Nanobody edits against an Actinoplanes response regulator receiver domain

The nanobody covers a patch of helices and adjoining loops on a putative response regulator receiver domain protein from Actinoplanes missouriensis. All structures and outcomes here are computational predictions, with each edit's effect computed rather than measured.

Target: MLVVEDDVTMAETIRDGLALQCFTVDLRHDGAAGLSAASGDAYDVIVLDIMLPRIDGREVCRQLRERNVRTPILMLSATSPEDVTGDVLALGADDFLGKPFSFPVLVARLRALSQE

Starting nanobody: QVQLQESGGGLVQAGGSLRLSCAASGTTVSESATGWYRQAPGKEREFVATITSEGTIKYADSVKGRFTISRDNAKNTVYLQMNSLKPEDTAVYYCAVLELSEPLLLYWGQGTQVTVSS

In silico complex, binder last:
């Protein structure tokens, strides 16, 4: 899976926590790097933070769907889910999770997306 | 308060074996995902092995067939049996626990040194 998160400490915590749950995780730390990696279609699911430098996560999601990349996308945001959920799902994201989140919830969401 | 104490590190010749232990307190390893990471000087910490609360086990490709992770629930301890050790396995080995309650809780031990001489 790919995790796109600009906070390196949080990204490494997500990667390390998910590795303990048997995921293999690649990291990217900005929207441009994330868009490039995700366009290569090597991943079964993408975790994508909305708040990214240069190209934010909503724009990354929009461009991936515009390019017909169908990889499931879980969006992360510190913003209230009620305020942004409709917008990100309309852009083609498959799910949304607010920060702070629990690892059990994150893992359950990712397993569901990987299975279809 | 979660605390992790690694033990069992040391100096060993290539081809030798070591068994690392991670004794946990403040959490229950049978209800957590527990694993091992290692960090060689000047390198990023890398994943070695995990055992989940459900008992699912995964290894890094570099250690498959040589390392075995196990869990003793009565002792609240996770083990890493390291066989056929290579100089490339030289690192500080860390135990990590993913506590499955809220919020995000990933805990680390202080590490134990493993040195494999050629």
């Amino acid at each position: 899976m790919l995790v796109v998160e600009d906070d390196v400490t949080m990204a490494e915590t997500i990667r390390d926590g998910l590795a303990l749950q048997c995921f293999t995780v690649d990291l990217r730390h900005d929207g441009a790097a994330g868009l490039s990696a995700a366009s290569g279609d090597a991943y079964d699911v993408i975790v994508l933070d909305i708040m990214l430098p240069r190209i934010d996560g909503r724009e990354v999601c929009r461009q991936l769907r515009e390019r017909n990349v169908r990889t499931p996308i879980l969006m992360l945001s510190a913003t209230s889910p009620e305020d942004v959920t409709g917008d990100v799902l309309a852009l083609g994201a498959d799910d949304f999770l607010g920060k702070p989140f629990s690892f059990p919830v994150l893992v359950a969401r990712l397993r569901a997306l990987s299975q279809e | 308060q979660v605390q992790l104490q690694e033990s069992g590190g040391g100096l060993v010749q290539a081809g030798g074996s070591l068994r690392l232990s991670c004794a946990a307190s403040g959490t229950t390893v049978s209800e957590s995902a527990t694993g091992w990471y290692r960090q060689a000087p000047g390198k990023e910490r890398e994943f070695v092995a995990t055992i989940t609360s459900e008992g699912t086990i995964k290894y890094a490709d570099s250690v498959k067939g040589r390392f075995t992770i196990s869990r003793d629930n009565a002792k609240n301890t996770v083990y890493l049996q390291m066989n056929s050790l290579k100089p490339e396995d030289t690192a500080v080995y860390y135990c990590a626990v993913l506590e499955l309650s809220e919020p995000l809780l990933l805990y680390w031990g202080q590490g134990t040194q493993v040195t494999v001489s050629s």

Numbering is sequential along each chain, not an antibody scheme, and all edits are to the binder. At the start, binder A33, Y37, T50 and L98 surround target L20. Binder Y37 and T50 also hydrogen-bond to the target backbone at D16 and L20, respectively. CDR2 lies against the target loop at C22, and CDR3 reaches target F103. This design is the first lead.

Mutant 1. A33H with T50V ranks far lower than the starting design. In the lead, A33 (CDR1) and T50 (CDR2) both rest on target L20. Histidine needs more room, and valine lacks the hydroxyl that may supply the backbone hydrogen bond. Either could matter, but the model cannot place this mutant reliably.

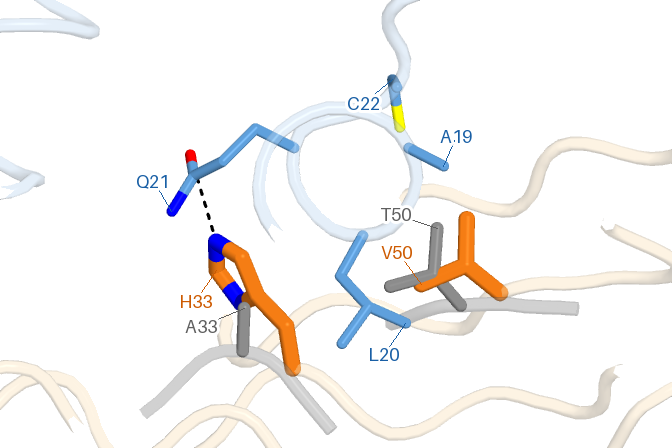
T50V and A33H near target A19, L20, Q21 and C22, with old side chains gray, new ones orange and target residues blue. Each close-up shows one of several predicted models, with close polar atoms joined by dashes; the text counts only contacts that most of the models share.

Mutant 2. L100F and L104F, both in CDR3, leave predicted affinity about the same. Binder F100 settles against target Q21 and P104, which leucine only grazed, while F104 gives up target F103 and just brushes S102. Gain and loss may cancel, and the current lead stays.

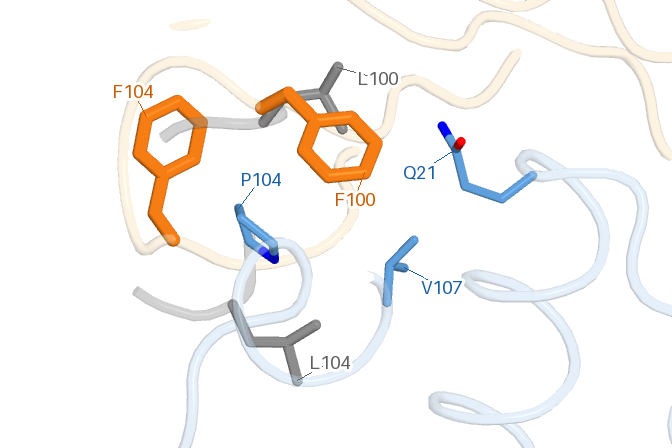
L104F and L100F near target Q21, P104 and V107, with the old binder laid onto the new pose.

Mutant 3. With E102D and L106I in CDR3, predicted binding is stronger. The shorter binder D102 sits against target S102, previously only skimmed. Binder I106 keeps target D16 but leaves G17, and binder K58 loses its hydrogen bond to the target C22 backbone. These mixed changes do not clearly explain the gain. Both edits carry forward.

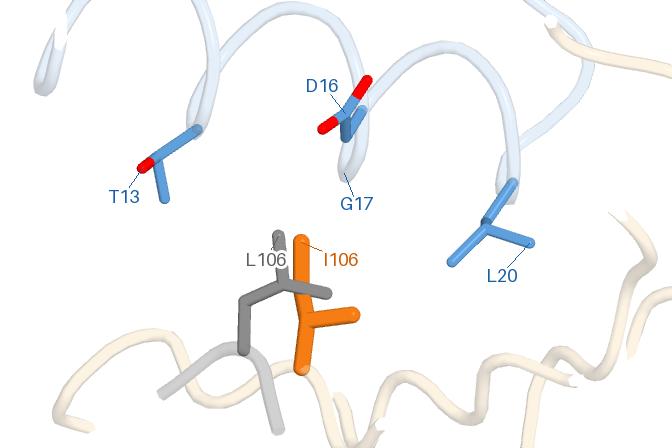
L106I near target T13, D16, G17 and L20.

Mutant 4. The CDR3 set A96G, L100P, L104S and I106F underperforms heavily in silico, with no dependable pose. Serine removes the hydrocarbon that binder L104 laid on target T13 and F103, and phenylalanine adds bulk beside target D16. Glycine and proline may also reshape the loop, so the cause is unresolved.

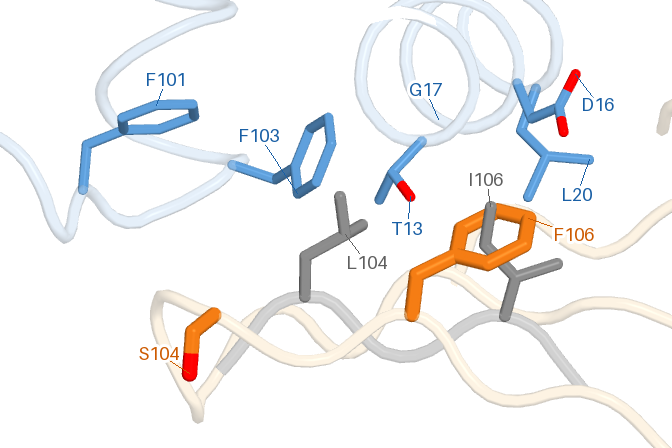
I106F and L104S near target T13, D16, G17, L20, F101 and F103.

Mutant 5. Predicted affinity decreases with T52R and L100Y. Both new side chains hydrogen-bond to target Q21, and they add packing on target C22 and P104, respectively. However, binder R52 in CDR2 brings a positive charge close to target R111. That repulsion may outweigh the new bonds, though tyrosine could share the responsibility.

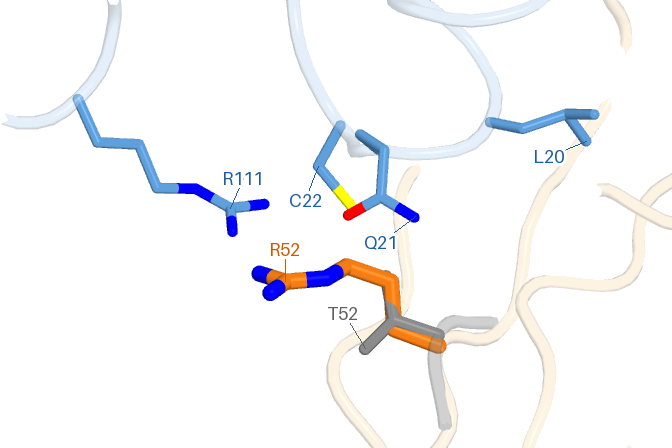
T52R near target L20, Q21, C22 and R111.

Mutant 6. T52N, T56L, K58L and D102E together outperform the current lead in silico. Binder N52 shifts from target Q21 to C22, which L56 and L58 also contact, although L58 forfeits lysine's hydrogen bond to target T24. The restored binder E102 hydrogen-bonds to target S102, and binder I106 reaches target L20. A more hydrophobic CDR2 plausibly suits the nonpolar cysteine, but no edit is isolated. All four are kept.

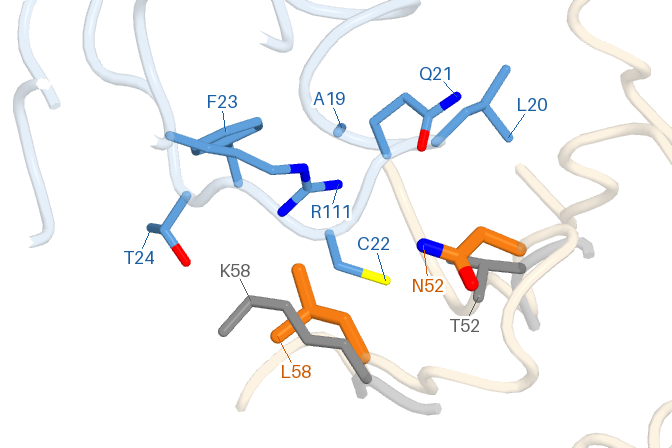
K58L and T52N near target A19, L20, Q21, C22, F23, T24 and R111.

Mutant 7. L100H with E102Y ranks level with the current lead. Binder H100 rests on target P104. Binder Y102 trades the hydrogen bond to target S102 for bonds to the target backbone at P100 and F101, and lies along that loop. The broader contact brings no net benefit, so neither edit is kept.

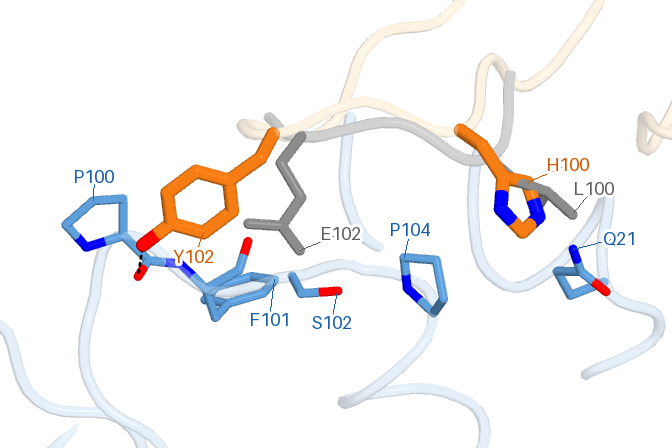
E102Y and L100H near target Q21, P100, F101, S102 and P104.

Mutant 8. N52L plus E102D makes little difference to predicted binding. Binder L52 adds target Q21 to its C22 contact, while D102 hydrogen-bonds to both target S102 and the F103 backbone. Binder L100 also settles onto target Q21, F103 and V107. The contacts do not reveal why this fails to help, and the lead is unchanged.

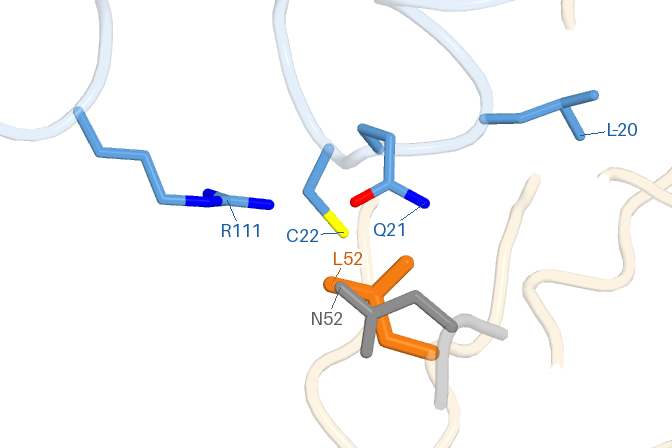
N52L near target L20, Q21, C22 and R111.

Mutant 9. Predicted affinity is much lower for G35E with T50A, and the pose is uncertain. Binder G35 in CDR1 lies at the edge of target L20, where glutamate would put bulk and charge beside a hydrophobic side chain. Alanine probably sacrifices T50's hydrogen bond to the target L20 backbone and some packing on L20 and C22.

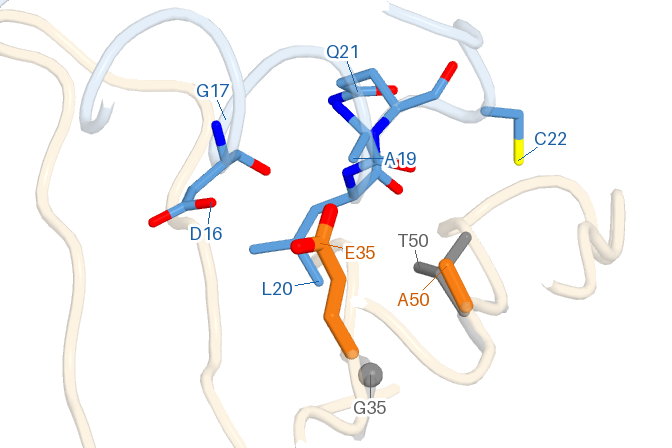
T50A and G35E near target D16, G17, A19, L20, Q21 and C22, with the mutant laid onto the earlier design's pose.

Mutant 10. A33I, L58R, A96Y and L104W rank far below the current lead, yielding no trustworthy complex. Binder A33 and A96 both meet target L20, and L104 fits against target T13, I14 and F103. Enlarging all three may crowd the interface, while arginine returns a charge to the contact with target C22.

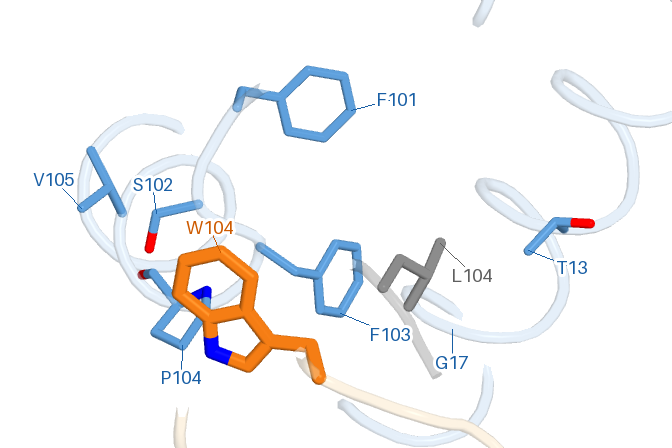
L104W near target T13, G17 and F101 through V105, with the mutant laid onto the earlier design's pose.

Mutant 11. L56M, L98T, E102Q and L104I increase predicted affinity. Binder M56 stays on target C22, and Q102 touches target S102 without the hydrogen bond. The smaller T98 releases target G17 and Q21 but keeps L20 and F103, while I104 exchanges target I14 for F101. Binder L100 now meets target F103 and V107, and I106 moves from target L20 to G17. CDR3 may seat better on the hydrophobic patch as a whole, and this set becomes the current lead.

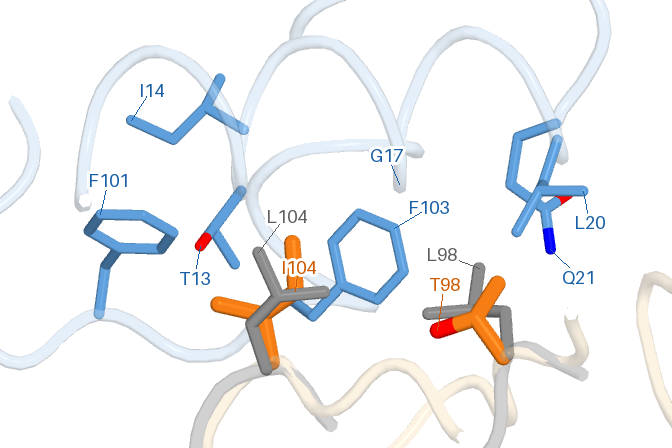
L104I and L98T near target T13, I14, G17, L20, Q21, F101 and F103.

Mutant 12. Q102E with P103D ranks higher than the current lead. Binder E102 regains the hydrogen bond to target S102, and its backbone bonds to that of target F103. Binder D103 only grazes target F103, so any contribution may come from freeing the loop of proline's constraint. In CDR2, M56 gains target R111 and L58 gains target F23. Both edits carry forward.

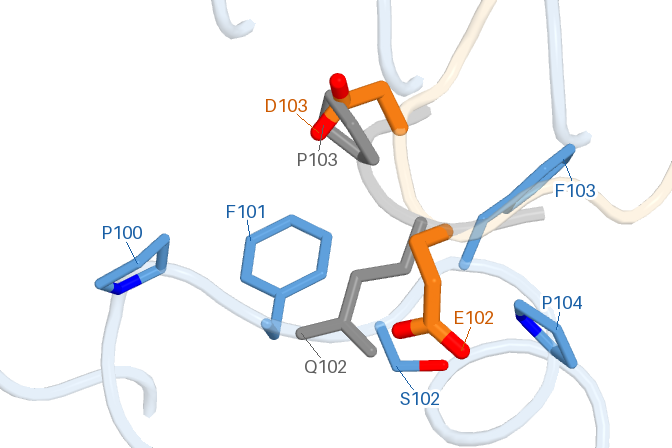
Q102E and P103D near target P100, F101, S102, F103 and P104.

Mutant 13. Predicted binding is far weaker with N52F, L100G, S101V and D103E. Glycine removes the binder side chain spanning target Q21, F103, P104 and V107, and phenylalanine adds a ring beside target C22. Binder S101 and D103 had only marginal contacts. Losing L100 is a plausible cause, but there is no reliable pose to check.

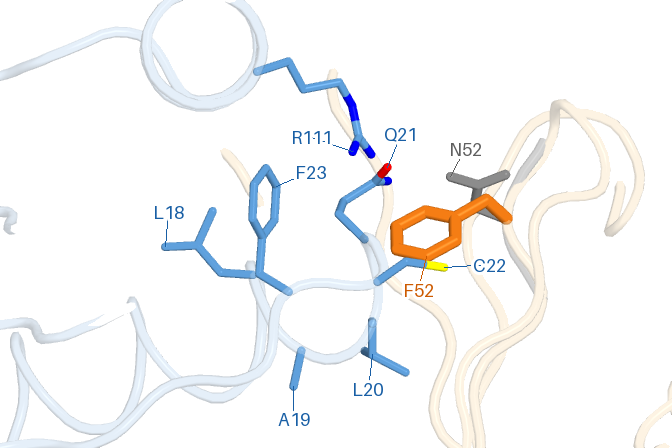
N52F near target L18 through F23 and R111, with the mutant laid onto the earlier design's pose.

Mutant 14. M56E, L58I, T98F and I106R sharply decrease predicted affinity and leave the placement unresolved. The new charges might seem suitable, since binder M56 touches target R111 and I106 touches target D16. Any attraction may be outweighed by disturbed packing around target C22 and F23, or by phenylalanine crowding target L20.

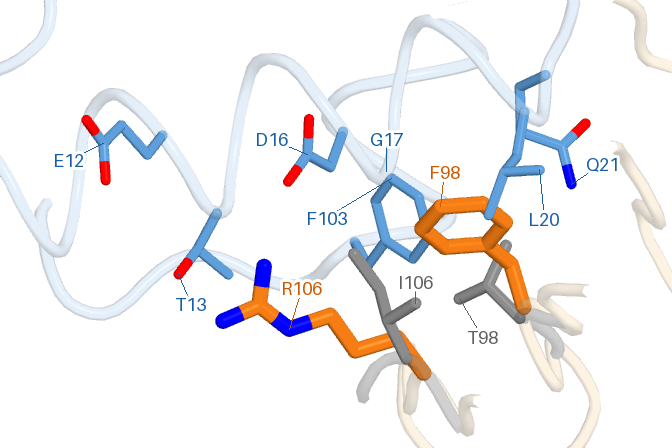
I106R and T98F near target E12, T13, D16, G17, L20, Q21 and F103, with the mutant laid onto the earlier design's pose.

Mutant 15. G35N, I57Y, A96G and E102D underperform by a wide margin in silico, without a credible pose. Aspartate at binder 102 was tolerated earlier, and I57 hardly reaches target C22. Suspicion therefore leans toward the edits beside target L20, where asparagine adds polar bulk and glycine removes A96's methyl contact.

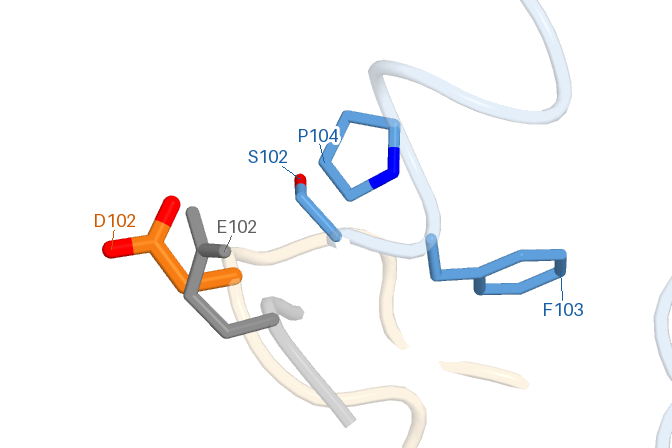
E102D near target S102, F103 and P104, with the mutant laid onto the earlier design's pose.

Mutant 16. For L58Q with L100W, predicted affinity is lower. Binder Q58 keeps target C22 and hydrogen-bonds to T24 but loses F23. Binder W100 retains target Q21, P104 and V107, ceding F103 to binder T98. Binder E54 forms a salt bridge with target R111, while M56 leaves R111 and N52 leaves C22. The polar gains apparently do not repay the lost packing.

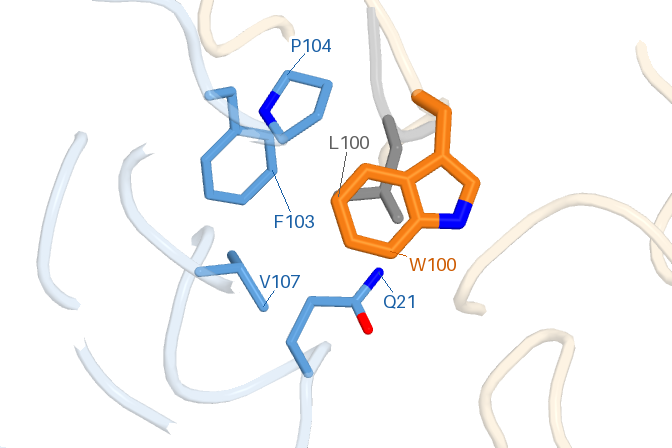
L100W near target Q21, F103, P104 and V107.

Mutant 17. A33L and I104L rank much lower, and the model finds no convincing arrangement. Binder I104 nestles among target T13, I14, F101 and F103, but leucine served there in earlier leads. That points tentatively to A33L, which may overfill the space beside target L20.

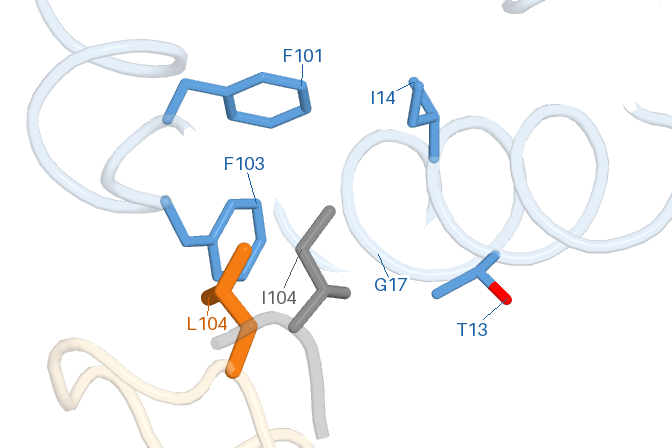
I104L near target T13, I14, G17, F101 and F103, with the mutant laid onto the earlier design's pose.

Mutant 18. With A33S, N52M, L58I and E102F, predicted binding is much weaker and the pose is again in doubt. Serine is small but puts a polar group against target L20. Methionine and isoleucine reshape the contact with target C22, and phenylalanine cannot make a side-chain hydrogen bond to target S102. Their effects cannot be separated.

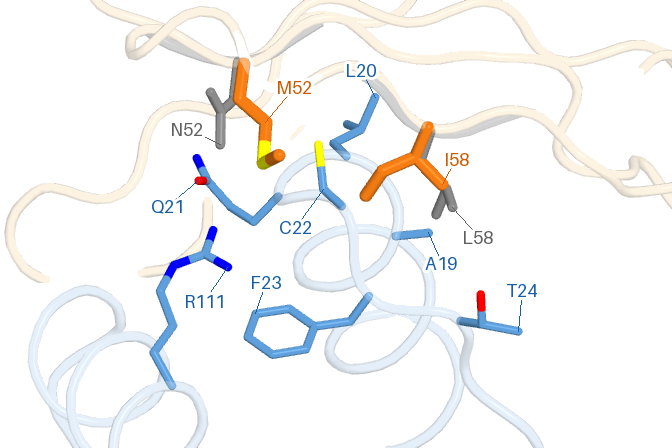
L58I and N52M near target A19 through T24 and R111, with the mutant laid onto the earlier design's pose.

Mutant 12 is the best design overall, ranking far higher than the start, with a confidently modelled interface. Its net edits are T52N, T56M, K58L, L98T, P103D, L104I and L106I.

Final nanobody: QVQLQESGGGLVQAGGSLRLSCAASGTTVSESATGWYRQAPGKEREFVATINSEGMILYADSVKGRFTISRDNAKNTVYLQMNSLKPEDTAVYYCAVTELSEDILIYWGQGTQVTVSS

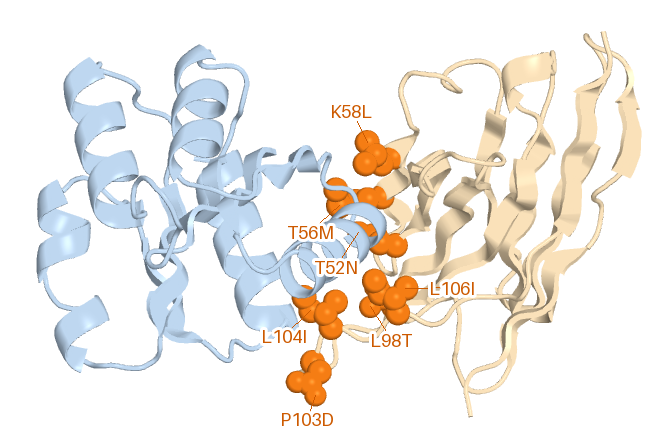
The whole final complex, with the target pale blue, the binder pale orange and side chains that differ from the start as orange spheres.

Because every mutant combines edits, the preferences at single positions remain inferences. The predictions favor a close fit around target L20, with alanine at binder 33 and 96, glycine at 35 and threonine at 50 and 98. Every mutant altering 33, 35, 50 or 96 ranks far lower. Framework Y37 and F47, never varied, cover target D16, L20 and A19, and binder I106 adds packing on D16.

Around target C22 and F23, the predictions favor hydrophobic methionine and leucine at binder 56 and 58, beside asparagine at 52. Around target F103, they favor aliphatic binder L100 and I104, with E102 hydrogen-bonding to the target loop and aspartate following it. Aromatic rings at binder 100 show no advantage. The changes to avoid, by these predictions, are added bulk or polarity beside target L20, positive charge near target R111, and stripping the hydrophobic side chains from binder 100 or 104.